Side-chain replacements in a minibinder against a DUF2314 protein

A tryptophan on one of the target's strands is the landmark of this site, which also offers basic side chains and a hydrophobic patch of isoleucine, valine and phenylalanine. The target is a DUF2314 domain-containing protein from Pseudomonadota, and the binder is a helical miniprotein of 63 residues. Nobody has measured binding here; all structures and outcomes are computed predictions.

Target sequence: MEATLADINRDGWELDDAEAIHNEFPTSFWLPPRDARNSLQAQQLVKLIFRIVATDERGAEEVCVERMWVIVKGRVGNLYIGQLDNAPYCTDRIQAGMEVCFLPNHVIYIYNSGNHREGS

Starting binder: QELAKEMSIKELIKLGEKEVEYMPPPYRESGKKLLKKLKKMSEKEPEKAKQIFLNNFPAFEQR

Each variant is compared with the parent sequence, meaning the best design so far, and its replacements carry forward only if it improves on that parent.

1. Ser30 to Asn and Glu61 to Lys come together. The binder's serine rests on target Val65, while the glutamate pairs with target Lys47 and touches Trp69. For this variant, the predicted strength of binding persists. Asn30 adds a hydrogen bond to the Val65 backbone and Lys61 only grazes target Glu118, so a gain may offset a loss.

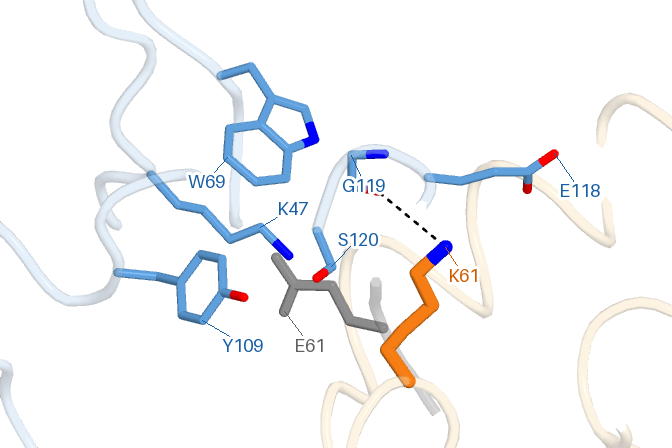
Glu61 to Lys, old side chain gray and new orange, with target residues including Lys47, Trp69 and Glu118 in blue. In every panel, a dashed line is a polar contact in that particular model; only those that persist from model to model count as bonds in the text.

2. Tyr27 to Leu replaces a ring that hydrogen-bonds to target Asp16 and lies against Ile21, Phe29, Ile49 and Val65. In modelled binding, this puts the binder on par with the parent sequence. Leucine still reaches Ile21, Phe29 and Ile49, suggesting that hydrophobic packing matters more here than the hydrogen bond.

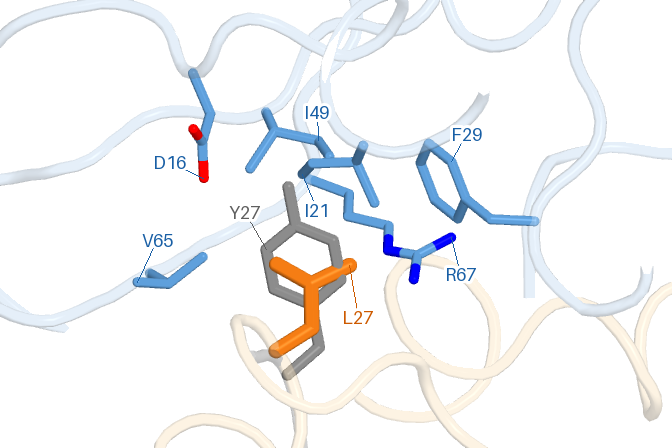
Tyr27 to Leu among target Asp16, Ile21, Phe29 and Ile49.

3. Pro58 to Asp accompanies Gln62 to Phe in the binder's tail. The proline leans on target Arg67, and the glutamine has no lasting partner. Introducing both keeps the predicted affinity about level. Asp58 forms salt bridges with target Lys47 and Arg67, and Phe62 brushes target Tyr109. The new charge pairs may only repay the cost of shedding water.

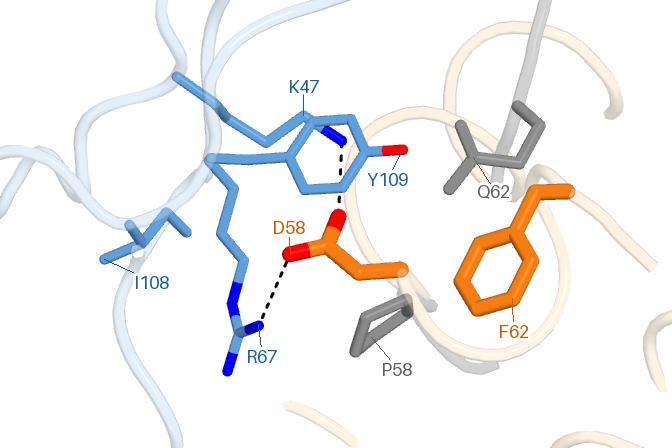
Pro58 to Asp and Gln62 to Phe, with target Lys47, Arg67 and Tyr109.

4. Tyr27 to Ile again removes the ring spanning target Asp16 and the hydrophobic patch. For this variant, the computed strength of binding shrinks. The binder cannot be placed reliably, so its contacts are unknown. Since leucine is tolerated, isoleucine's branching next to the backbone may suit the helix or the patch poorly.

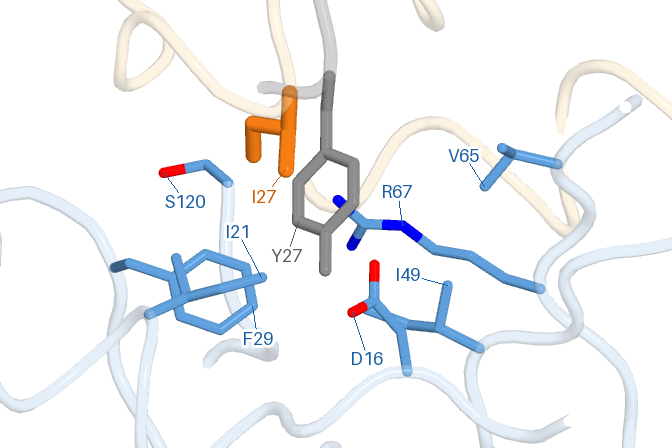
Tyr27 to Ile with target Asp16, Ile21, Phe29 and Ile49.

5. Tyr22 to Val is paired with Arg63 to Leu. The tyrosine skims target Ser28, and the arginine lies against target Trp69 and Tyr111. As a binder, the variant is predicted to roughly match the parent sequence. Val22 still skims Ser28 and Leu63 has no steady partner, so the arginine's packing seems dispensable in this parent.

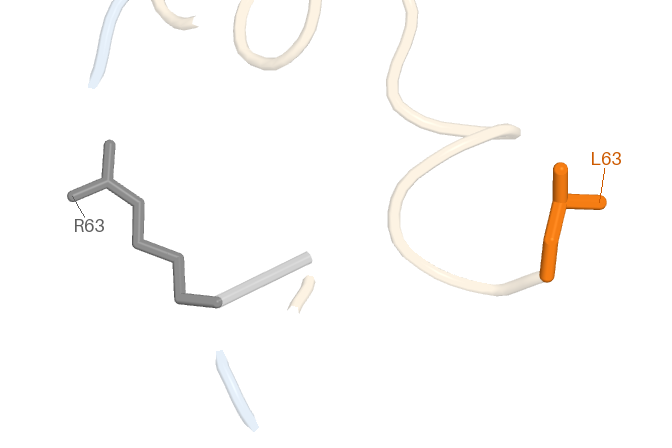
Arg63 to Leu, with the old binder superimposed on the new pose and no target residue near enough to draw.

6. Pro25 to Val joins Tyr27 to Leu. The proline sits on target Phe25, and the tyrosine on the hydrophobic patch. Introducing the pair lowers the expected affinity. Val25 hardly reaches Phe25, and Leu27 retains only target Ile21 and Phe29. Leu27 alone is tolerated, which points to the loss of the rigid proline, by itself or in combination.

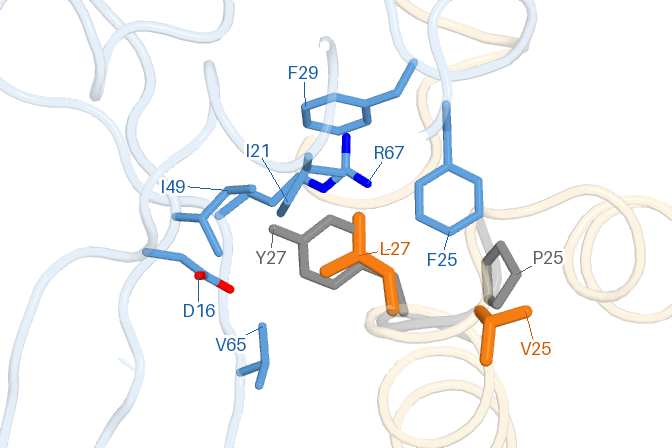
Pro25 to Val and Tyr27 to Leu, with target Ile21, Phe25 and Phe29.

7. Pro24 to Ser comes with Asn56 to Asp. The proline contacts target Ile21, Phe25 and Phe29, while the asparagine hydrogen-bonds to the backbone of target Arg67. Predicted binding strength shrinks sharply, and no dependable arrangement emerges. Serine offers less nonpolar surface and aspartate lacks the amide's hydrogen-bond donor, so either could be responsible.

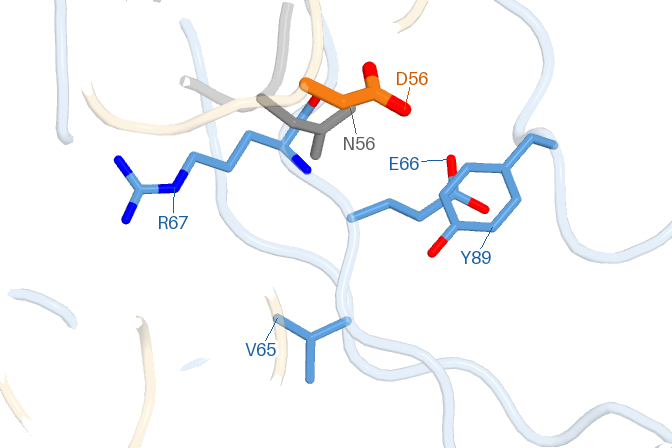
Asn56 to Asp, with the variant superimposed on the earlier pose, near target Val65, Glu66 and Arg67.

8. Met23 to Phe is combined with Ser30 to Tyr. The methionine has no regular target contact, and the serine touches target Val65. In predicted binding, the variant is superior to the parent sequence, and both replacements carry forward. Tyr30 keeps Val65 and hydrogen-bonds to target Arg51, while Phe23 finds no steady partner. Binder Met41 and Asn56 also settle against target Tyr89 and Arg67, respectively. Tyrosine's reach is a plausible explanation, though neither replacement is tested alone.

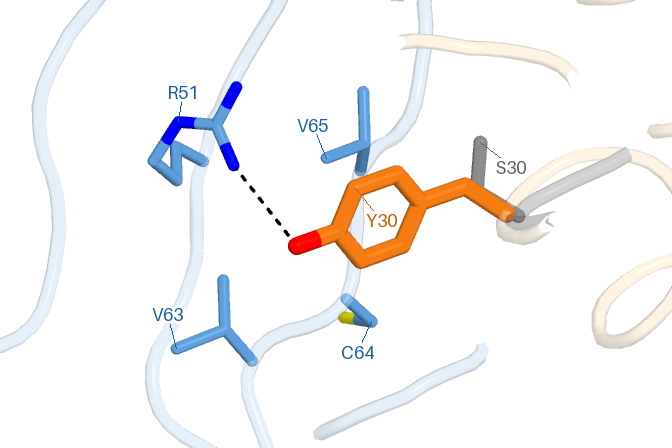
Ser30 to Tyr beside target Arg51, Val63 and Val65.

9. Tyr30 to Glu and Lys37 to Arg alter the second helix, where the tyrosine engages target Arg51 and Val65 and the lysine lies on target Tyr89. Introducing them greatly lowers the modelled affinity. Glu30 keeps only Val65. Arg37 trades Tyr89 for a salt bridge with target Glu62, and binder Lys33 hydrogen-bonds to the backbone of target Val63. These polar gains apparently cannot cover the losses.

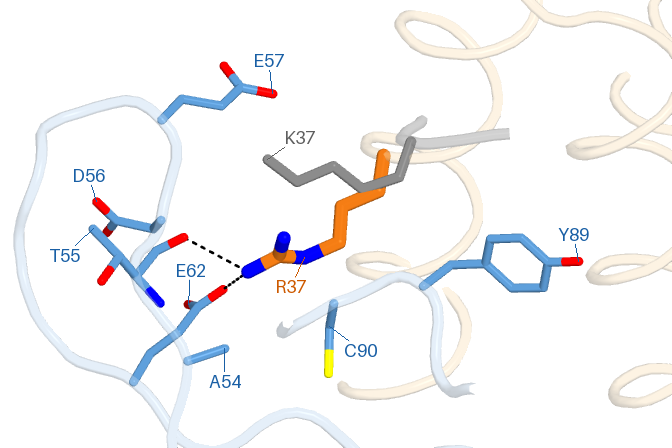
Lys37 to Arg near target Glu57, Glu62 and Tyr89.

10. Pro24 to Ala changes a loop residue that now rests on target Phe25 and Phe29. For this variant, the predicted strength of binding grows, and Ala24 is kept. It touches Phe29 and makes a backbone-to-backbone hydrogen bond with target Ser120, which binder Phe23 also meets, while binder Pro58 leaves target Arg67. Unlike proline, alanine has a backbone NH, which may enable the new bond.

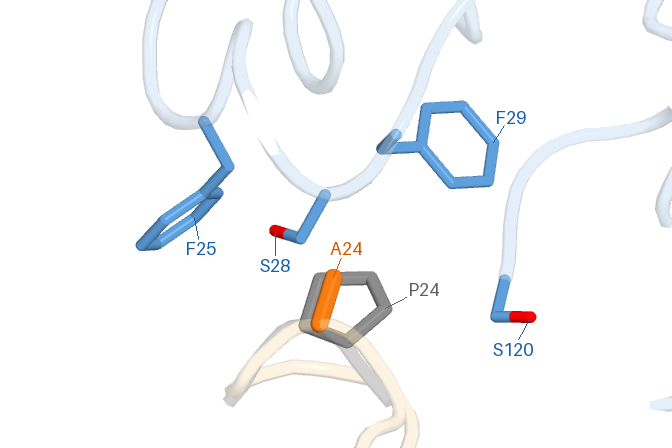
Pro24 to Ala with target Phe25, Phe29 and Ser120.

11. Tyr30 to Glu is now paired with Glu61 to Lys. The tyrosine contacts target Arg51, Val63 and Val65; the glutamate bridges to target Lys47 but sits near the like-charged Glu118. In computed binding, the variant is inferior to the parent sequence. Glu30 holds only Val65, and Lys61 lies on target Tyr109. Both variants containing Glu30 fall behind, which casts suspicion on losing the ring without isolating it.

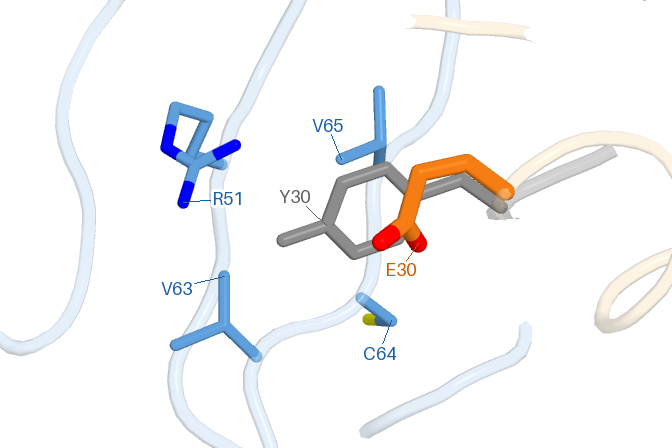
Tyr30 to Glu beside target Arg51, Val63 and Val65.

12. Tyr27 to Phe and Asn56 to Trp remove the groups that hydrogen-bond to target Asp16 and the Arg67 backbone, respectively. Introducing both lowers the predicted affinity steeply, leaving the binder's placement uncertain. Because leucine manages without the hydroxyl in an earlier parent, the bulky tryptophan is the likelier cause, though that is unproven.

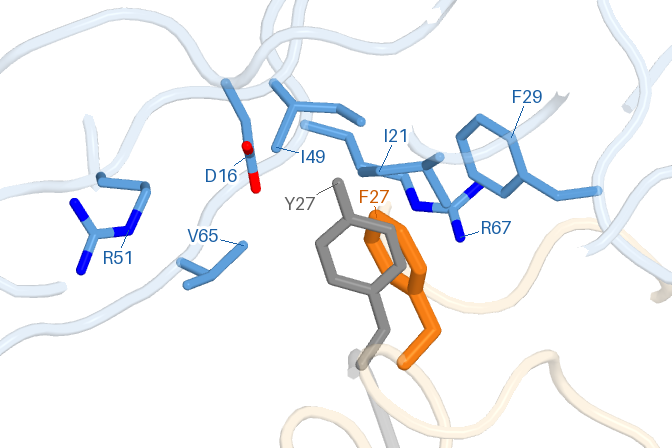
Tyr27 to Phe among target Asp16, Ile21, Phe29 and Ile49.

13. Leu54 to Phe enlarges a third-helix residue that just brushes target Lys47. The expected strength of binding persists, so the parent sequence stands. Phenylalanine makes the same glancing contact, probably because this position lies at the margin of the interface.

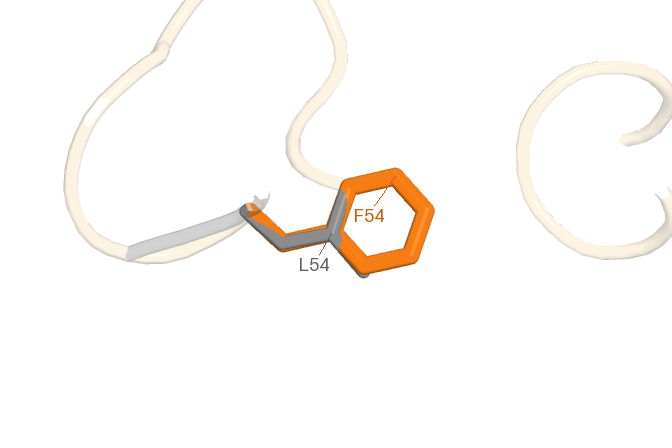
Leu54 to Phe, with no target residue close enough to draw.

14. Ala4 to Pro is tried together with Leu54 to Phe. The alanine, in a loop, has no steady target contact, and the leucine grazes target Lys47. In modelled binding, the variant is superior to the parent sequence, and both replacements are kept. Neither gains a contact, so the interface does not explain the result. As Phe54 alone is neutral, Pro4 seems to contribute, alone or with it.

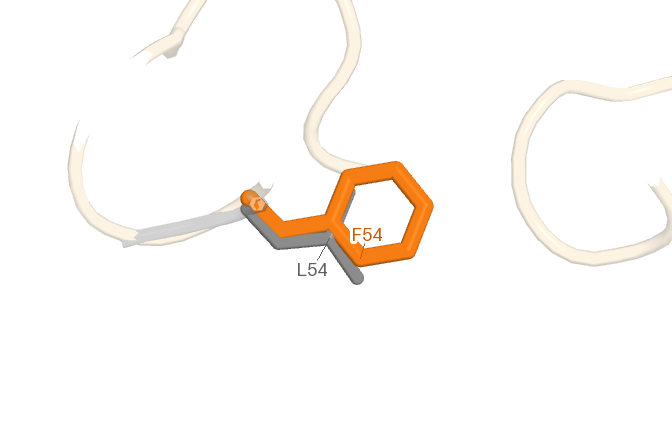
Leu54 to Phe in this variant, with no target residue within drawing range.

15. Phe23 to Lys replaces a ring resting on target Ser120. Introducing it lowers the computed affinity. Lys23 still touches Ser120 but brings its positive charge near target Arg67, making repulsion a likely cause. Binder Lys40 also loses its packing against target Glu57.

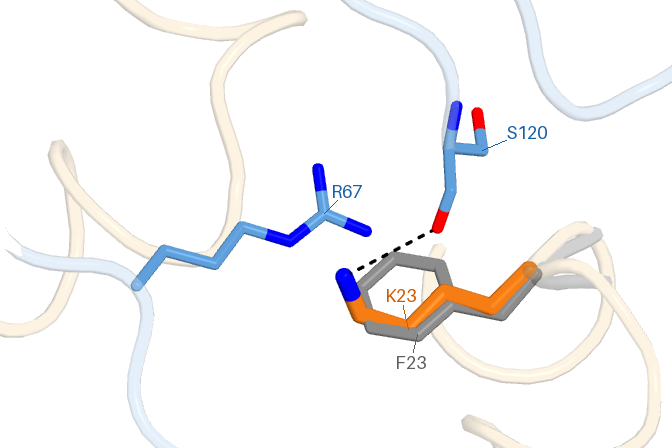
Phe23 to Lys with target Arg67 and Ser120.

16. Phe23 to Gly comes with Gln62 to Lys. The ring contacts target Ser120, whereas the glutamine has no lasting partner. Predicted binding strength shrinks greatly. Gly23 merely skims target Ser28, and Lys62 stays unengaged. Binder Ala24 loses its bond to Ser120, while Tyr30 and Lys40 slip off target Val63 and Glu57, respectively. Glycine may loosen the loop, although Lys62 could share the blame.

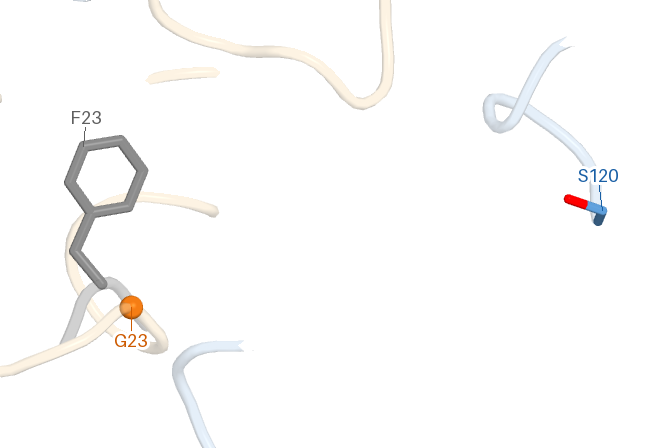
Phe23 to Gly beside target Ser120.

17. Asn55 to Ser shortens a third-helix residue that hydrogen-bonds to target Trp69 and, through its backbone, to target Lys47. In predicted binding, the variant is inferior to the parent sequence. Ser55 keeps the Lys47 bond but exchanges Trp69 for the backbone of target Arg67, and binder Lys40 stops packing against target Glu57. Serine is probably too short to reach the indole.

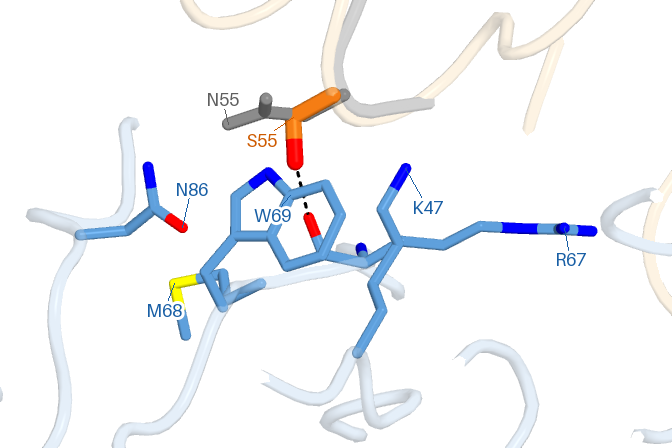
Asn55 to Ser with target Lys47, Arg67 and Trp69.

The best design is variant 14, which is predicted to bind far better than the start. It carries Ala4 to Pro, Met23 to Phe, Pro24 to Ala, Ser30 to Tyr and Leu54 to Phe.

Final binder: QELPKEMSIKELIKLGEKEVEYFAPPYREYGKKLLKKLKKMSEKEPEKAKQIFFNNFPAFEQR

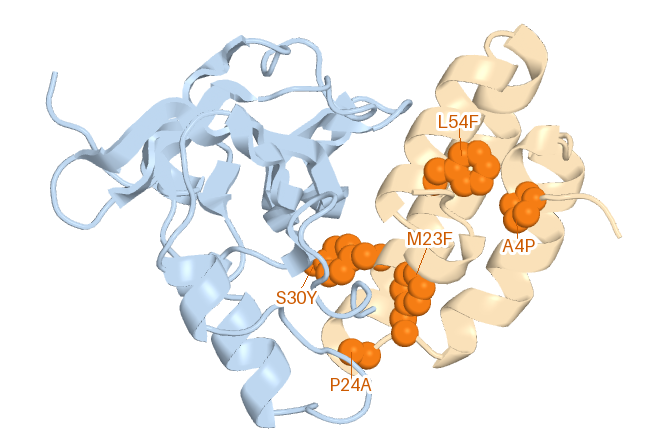
The final complex, target pale blue and binder pale orange, with side chains that differ from the start as orange spheres.

The predictions favor a binder that covers the target's hydrophobic patch with Ala24, Pro25, Pro26 and Tyr27, with leucine tolerated at 27 as a single replacement. They also favor a backbone at 24 that can bond to target Ser120, phenylalanine over lysine at 23, and a tyrosine at 30 reaching across target Val63 and Val65 to Arg51. On the third helix, asparagines at 55 and 56 supply hydrogen bonds to target Trp69 and the Arg67 backbone, while binder Leu34, Lys37 and Ile52 surround target Tyr89. The tail appears more forgiving.

The predictions argue against lysine at 23, isoleucine at 27 and serine at 55. Glycine at 23, serine at 24, valine at 25, glutamate at 30, arginine at 37 and aspartate or tryptophan at 56 also warrant caution, though each is seen only alongside another replacement.